# Mutating a nanobody against a TfoX N-terminal domain-containing protein

The target is a TfoX N-terminal domain-containing protein from the Terrabacteria group.

Target sequence: MPVKPELREQVEAAIMSRGEVTPRNMMGTTAYMVRGRMFAFWVADGLVAKLSDRARQEFLDRKLGALFQGPQGRGFGEWTRLHLEKQDDLPAVLEGAKHAYEYVRGSAEGAPRSKAKRKGRRK

Starting nanobody, numbered sequentially along the chain: EVQLVESGGGLVQPGGSLRLSCTTSTSTVPLFVMGWYRQAPGKQRELVASIFEGGFTWYADSMKGRFTISRDNARNTVFLEMNNLTTEDTAVYYCNAFQFDKGDEMDDYWGQGTQVTVSS

The predicted pose of the binder on its target:
Amino acid sequence: MPVKPELREQVEAAIMSRGEVTPRNMMGTTAYMVRGRMFAFWVADGLVAKLSDRARQEFLDRKLGALFQGPQGRGFGEWTRLHLEKQDDLPAVLEGAKHAYEYVRGSAEGAPRSKAKRKGRRK
Amino acid sequence: EVQLVESGGGLVQPGGSLRLSCTTSTSTVPLFVMGWYRQAPGKQRELVASIFEGGFTWYADSMKGRFTISRDNARNTVFLEMNNLTTEDTAVYYCNAFQFDKGDEMDDYWGQGTQVTVSS
């Protein structure tokens, strides 16, 4: 079932309130970036969030999320799908989004800034 | 640097089918999300379908039920199966992909496009 707009709006408001968050359009969906790195994005039936191995396992054990089934053990394999169908799903989705933000932001704190636009020499 | 190469376009009669593919040999890891846009003469480019490395898909409403997107992560290849084609599907189809660079930003890449023409 597609995520209901009112539930999506509540999750997005919480995400956007955390500072340094930039939304980006990604092939028909919104992805949320912090310090140039994506920590969450929408799919039809929920929010996909990048969780640490420990947090991911806790969410799976508590039956609050499912594996997104990315590549084995590479940066894309940390994604967890947090189902969002009804109001009762909100606390888990909000918890996951908060963890993803903190996890990704923390991983970036010591990293060099992005070099997205290097000046090329004219030749 | 990711270079995307489309193939599979061509001329087909109404009601026919085509299979588009898009691949790259320049990336050793799966592209995060791959998909297809199309642009008909005089119209804005529109997203047709996308698929994440995890297998989740998105389709534009007008393509639902007629088009199927799939991917082969080992070969960094995305496919678009197009069935029951009509003249309204005539367009240049562009492959698009997003990939993270080394921990910094998500970059997007575009192919050169492949022409699909549906005509009697």

All structures and outcomes here come from comparing computer predictions, not from measurement.

## Glu53→Gln, Ala97→Asp and Asp104→Thr

With Glu53→Gln, Ala97→Asp and Asp104→Thr in the binder, predicted binding is far weaker than in the starting design. Glu53 in CDR2 originally rests against target Gly70, Pro71 and Phe76, while the two CDR3 residues only graze the target. The variant cannot be placed reliably, so its contacts offer no explanation.

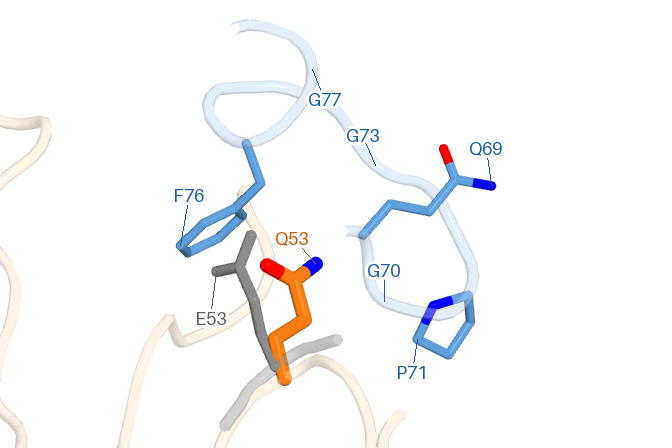
Glu53→Gln near target Pro71 and Phe76, with the old side chain gray, the new one orange and target residues blue. Throughout, dashed lines are the polar contacts of just the one model drawn; only those that persist from model to model count as bonds in the text.

## Asn96→Trp and Asp104→Arg

With the starting design as the baseline, Asn96→Trp and Asp104→Arg sharply lower predicted affinity. In CDR3, Asn96 sits against target Met27 and Asp104 lies near target Arg37. No dependable pose emerges, but tryptophan may crowd the methionine, or the two arginines may repel each other.

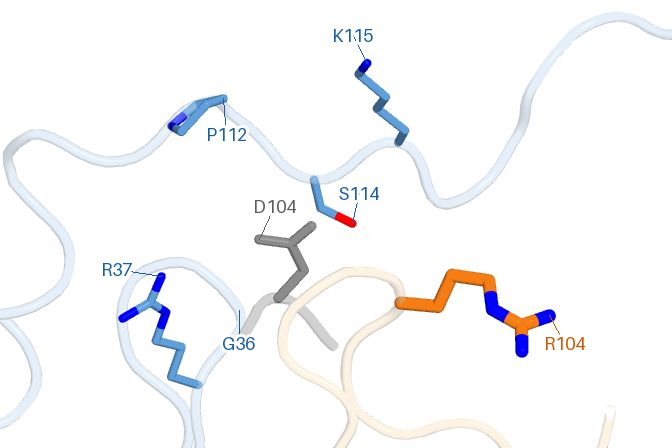
Asp104→Arg, superimposed on the earlier pose, near target Gly36, Arg37 and Pro112.

## Met106→His and Asp108→Leu

Compared with the starting design, Met106→His and Asp108→Leu produce looser predicted binding. Met106 in CDR3 lies against target Arg24, Met26 and Met38, its backbone hydrogen-bonding to the arginine, which binder Asp108 only brushes. The new pose is uncertain, though polar histidine may be a poor match for these methionines.

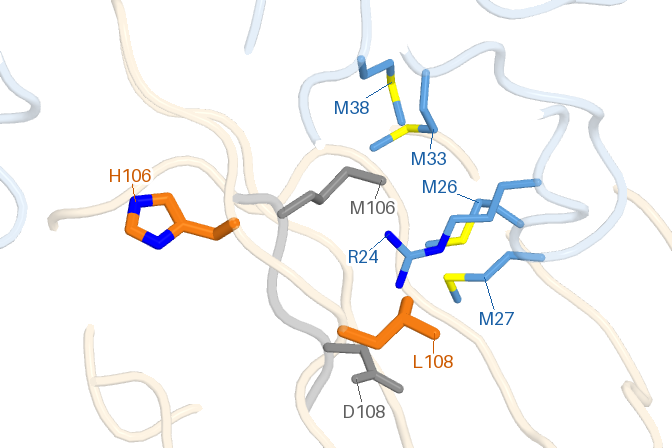
Met106→His and Asp108→Leu near target Arg24, Met26 and Met38.

## Glu105→Leu and Met106→Gln

For predicted binding, Glu105→Leu with Met106→Gln is about neutral, so the starting design stays. The binder shifts: Gln106 makes no lasting contact, while the previously peripheral position 105 now meets target Met26. Leucine may replace some of the hydrophobic contact that binder Met106 supplied.

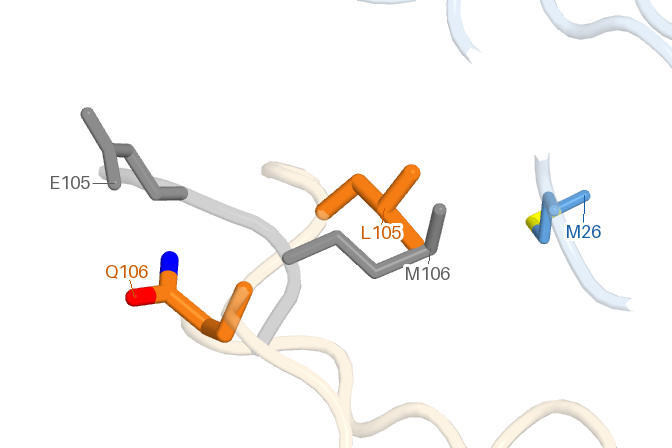
Glu105→Leu and Met106→Gln near target Met26, with the old binder superimposed on the new pose.

## Glu53→Val and Asp104→Gly

In the Glu53→Val and Asp104→Gly variant, modelled binding is stronger than in the starting design. Val53 gives up packing against target Gly70 and Pro71 but keeps Phe76, while Gly104 still skims target Gly36 and Arg37. Valine plausibly suits the aromatic ring better than a charged side chain, and glycine may relax CDR3. Both mutations carry forward.

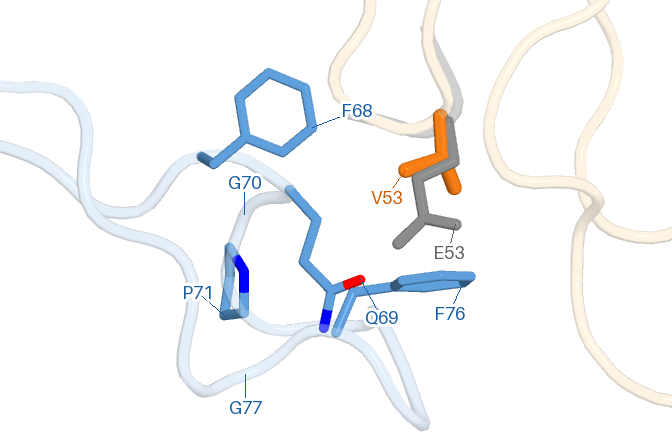
Glu53→Val near target Gly70, Pro71 and Phe76.

## Pro30→Met, Phe52→Leu and Asp107→Asn

Relative to the best design so far, Pro30→Met, Phe52→Leu and Asp107→Asn greatly lower computed affinity. Of the original residues, only Phe52 in CDR2 is well engaged, against target Met26, Thr29, Phe41 and Phe68. Short, branched leucine may fit that surface poorly, although there is no trustworthy pose to confirm it.

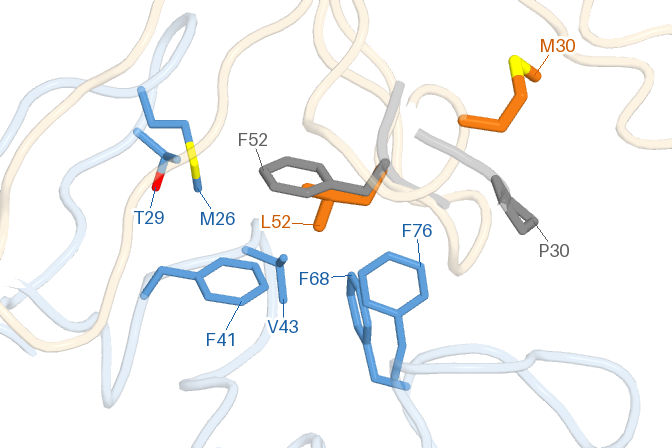
Phe52→Leu and Pro30→Met, overlaid on the earlier pose, near target Phe41, Phe68 and Phe76.

## Met34→Ile, Ala97→Tyr and Asp108→Tyr

Met34→Ile, Ala97→Tyr and Asp108→Tyr produce looser predicted binding than the best design so far. Binder positions 34 and 97 still only graze target Met27. Tyr108 now leans on that methionine, and binder Trp58 hydrogen-bonds to the target's Gly28 backbone. However, binder Phe52 loses target Phe68, which may outweigh the gains.

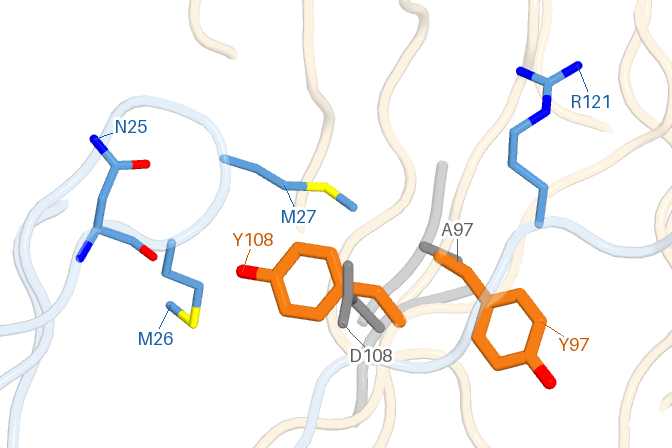
Asp108→Tyr and Ala97→Tyr near target Asn25, Met26 and Met27.

## Gly54→His and Asp108→Tyr

For modelled binding, Gly54→His with Asp108→Tyr is detrimental. Where glycine made little contact, His54 hydrogen-bonds to the backbone of target Phe68, Gln69 and Gly70; Tyr108 finds no consistent partner. Binder Trp58 again bonds to target Gly28, and binder Phe52 again loses target Phe68. Added hydrogen bonds may not repay lost hydrophobic packing.

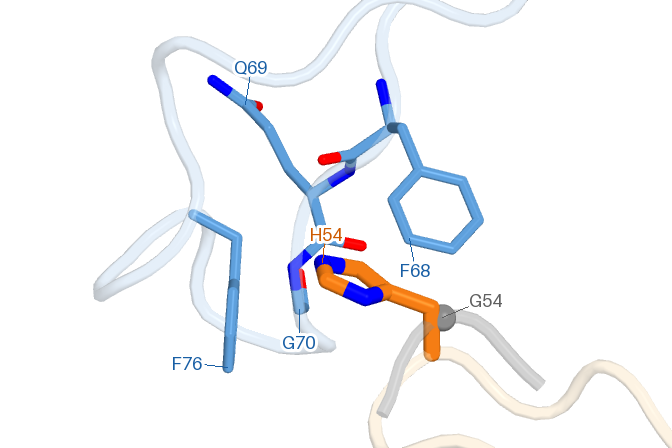
Gly54→His near target Phe68, Gln69 and Gly70.

## Phe32→Ala and Gly35→Val

In the Phe32→Ala and Gly35→Val variant, predicted binding is much weaker than in the best design so far. Phe32 in CDR1 nestles among target Met26, Met38, Phe41, Phe76 and Trp79, whereas binder Gly35 hardly reaches the target. The variant has no reliable pose; alanine probably leaves this hydrophobic pocket unfilled.

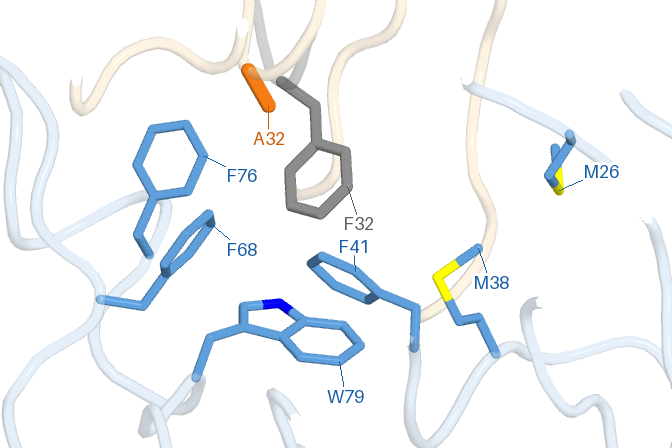
Phe32→Ala among target Met26, Met38, Phe41 and Phe76.

## Val33→Ala, Phe56→Trp and Phe98→Trp

Against the best design so far, Val33→Ala, Phe56→Trp and Phe98→Trp lower expected affinity. Trp56 extends to target Asp45 and Trp98 to target Arg24, while binder Pro30 gains target Pro71. But Ala33 loses target Met26 and binder Phe52 loses target Phe68, suggesting a poor trade of central contacts for peripheral ones.

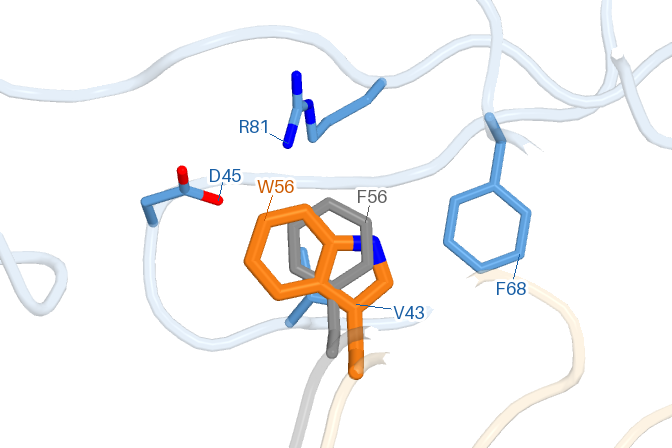
Phe56→Trp near target Val43, Asp45, Phe68 and Arg81.

## Phe98→Leu, Gly103→Pro and Asp107→Ser

Phe98→Leu, Gly103→Pro and Asp107→Ser in CDR3 give looser computed binding than the best design so far. Leu98 retains target Met26 and Met27, position 107 stays unengaged, and binder Trp58 bonds to target Gly28. Pro103 loses glycine's backbone hydrogen bond to target Arg37, perhaps because proline constrains the loop.

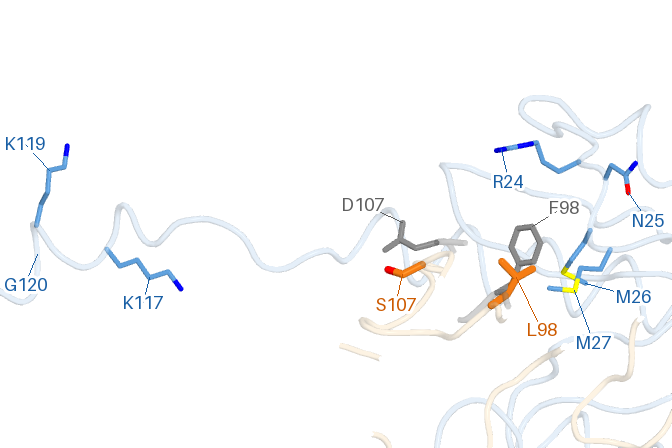
Phe98→Leu and Asp107→Ser with target Arg24, Met26 and Met27.

## Phe32→Tyr and Asp101→Gly

For predicted binding, Phe32→Tyr with Asp101→Gly is severely detrimental. Binder Asp101 has no stable partner to lose, so suspicion falls on placing tyrosine's hydroxyl in the target's nonpolar pocket. With the new pose unresolved, an effect of glycine on CDR3 also remains possible.

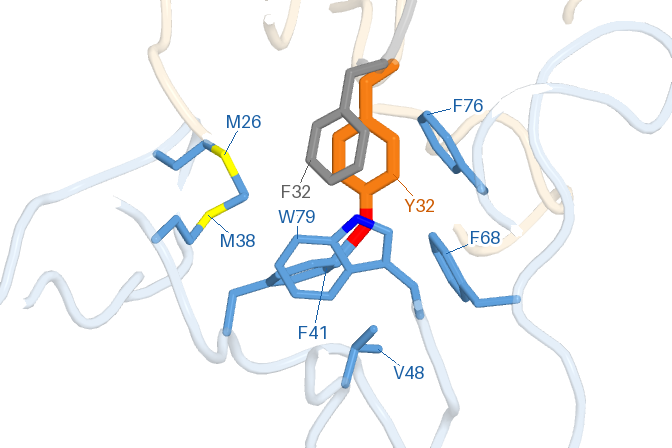
Phe32→Tyr among target Met38, Phe41, Phe76 and Trp79.

## Trp58→Lys and Phe100→Leu

With Trp58→Lys and Phe100→Leu, predicted binding is stronger than in the best design so far. Lys58 keeps the contact with target Gly28, and Leu100 adds target Trp79 to Met38 and Phe76.

The smaller leucine may let CDR3 settle closer: the backbones of binder Lys102 and Gly104 now hydrogen-bond to target Lys50 and the Met38 backbone, respectively, and binder Met106 reaches target Met33. Both mutations carry forward.

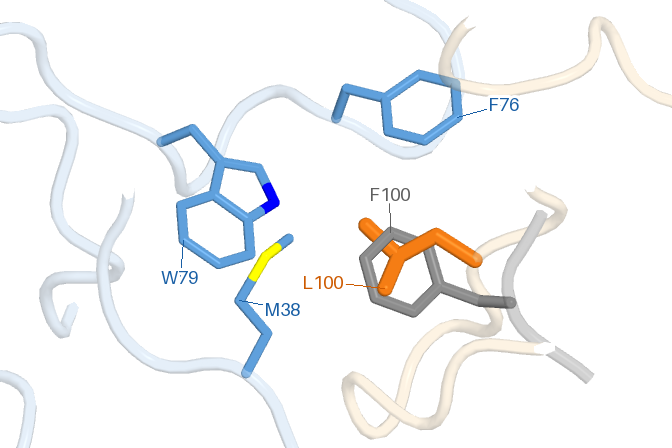
Phe100→Leu near target Met38, Phe76 and Trp79.

## Phe52→Met, Phe56→Asp and Glu105→Tyr

With the best design so far as the baseline, Phe52→Met, Phe56→Asp and Glu105→Tyr raise predicted affinity. Flexible Met52 keeps target Phe41 and Phe68 while exchanging Met26 for Val43. Asp56 replaces packing against target Phe68 and Arg81 with a salt bridge to Arg81 and contact with Val43, despite the like charge of nearby target Asp45.

Tyr105 gives up a salt bridge to target Arg37 but lies along target Gly36, Arg37, Pro112 and Arg113, hydrogen-bonding to the backbone of Ala111 and Arg113. Any of the three mutations could drive the gain, and all carry forward.

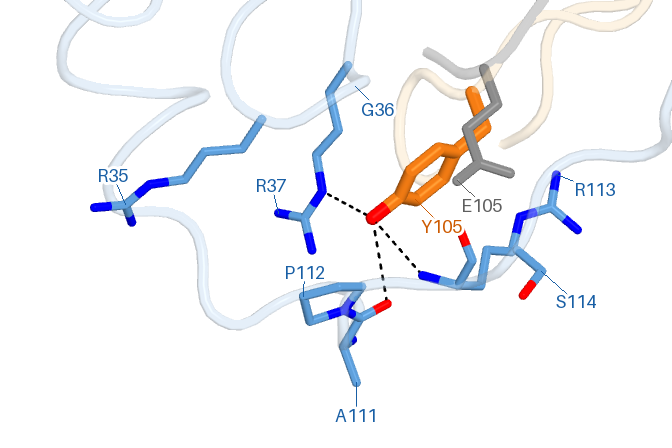
Glu105→Tyr near target Gly36, Arg37, Pro112 and Arg113.

## Val33→Leu and Gly54→Asp

Compared with the best design so far, Val33→Leu and Gly54→Asp produce looser modelled binding. Leu33 keeps target Met26 and Met27. Asp54 touches target Phe68 and swaps a backbone hydrogen bond to target Arg81 for a salt bridge, while binder Lys58 bonds to target Gly28. The cost may lie in binder Tyr105 losing its hydrogen bond to target Arg113, or in losing glycine's flexibility.

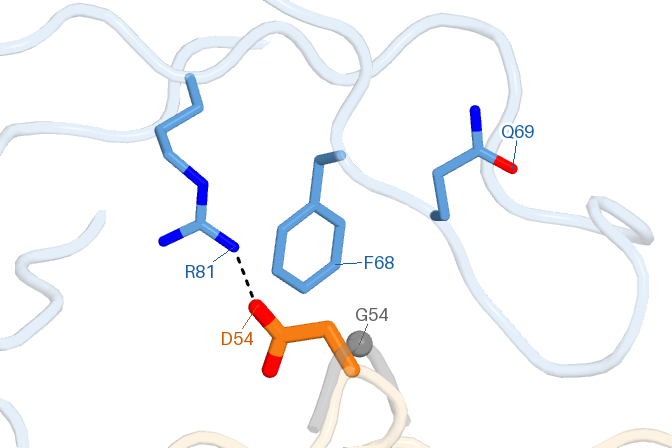
Gly54→Asp near target Phe68, Gln69 and Arg81.

## Phe32→Leu, Gly103→Ser and Asp107→Tyr

For computed binding, combining Phe32→Leu, Gly103→Ser and Asp107→Tyr is highly detrimental. The binder moves, leaving Leu32 against only target Met27 and Phe41, and Ser103 near target Ala44. Position 107 loses its salt bridge to target Arg113, binder Tyr105 leaves that arginine too, and binder Met52 leaves target Phe68.

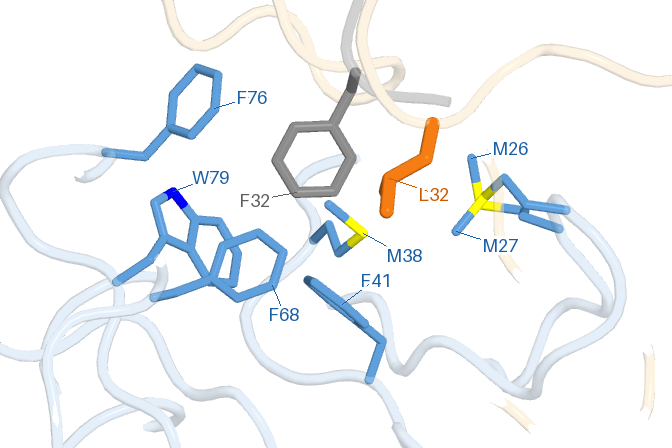
Phe32→Leu with target Met26, Met27, Phe41 and Phe76.

## Phe32→Leu and Gly103→Ser

With just Phe32→Leu and Gly103→Ser, predicted binding is far weaker than in the best design so far. Keeping binder Asp107 therefore does not rescue the pair. No convincing pose forms, and the likelier cause is losing the pocket-filling ring, since binder Gly103 only skirts target Arg37 and Lys50.

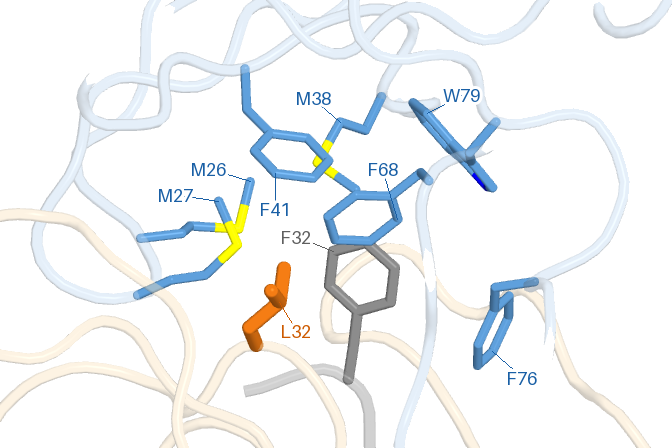
Phe32→Leu with target Met38, Phe41, Phe68 and Phe76.

## What this target wants from a binder

The best design overall carries Phe52→Met, Glu53→Val, Phe56→Asp, Trp58→Lys, Phe100→Leu, Asp104→Gly and Glu105→Tyr. Its predicted binding is far stronger than the starting design's, and its interface is modelled with confidence.

Final sequence: EVQLVESGGGLVQPGGSLRLSCTTSTSTVPLFVMGWYRQAPGKQRELVASIMVGGDTKYADSMKGRFTISRDNARNTVFLEMNNLTTEDTAVYYCNAFQLDKGGYMDDYWGQGTQVTVSS

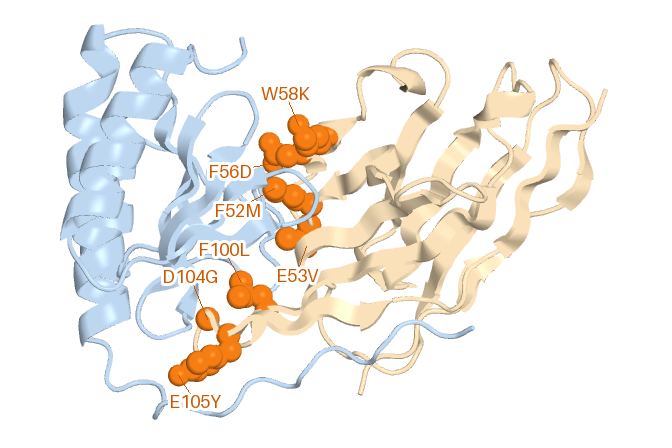
The final complex, with the target pale blue, the binder pale orange and side chains that differ from the start as orange spheres.

The predictions favor a hydrophobic center built around binder Phe32, which meets target Met26, Met38, Phe41, Phe68 and Phe76. Nonaromatic, nonpolar side chains at binder positions 52, 53 and 100 (methionine, valine and leucine) cover the target's aromatic rings. Binder Val33, Leu47, Ser50, Asn96 and Phe98 surround target Met27.

At the rim, they favor acidic binder residues facing arginines: Asp56 with target Arg81, Asp101 and Asp107 with target Arg113, and Asp108 with target Arg24. CDR3 adds backbone hydrogen bonds from Lys102, Gly104 and Met106, along with broad packing from Tyr105 and Met106.

The predictions disfavor replacing binder Phe32, enlarging binder Gly54 or Gly103, and pulling binder position 52 away from target Phe68, even in exchange for new contacts. Because every design combines mutations, these preferences remain inferences about individual positions.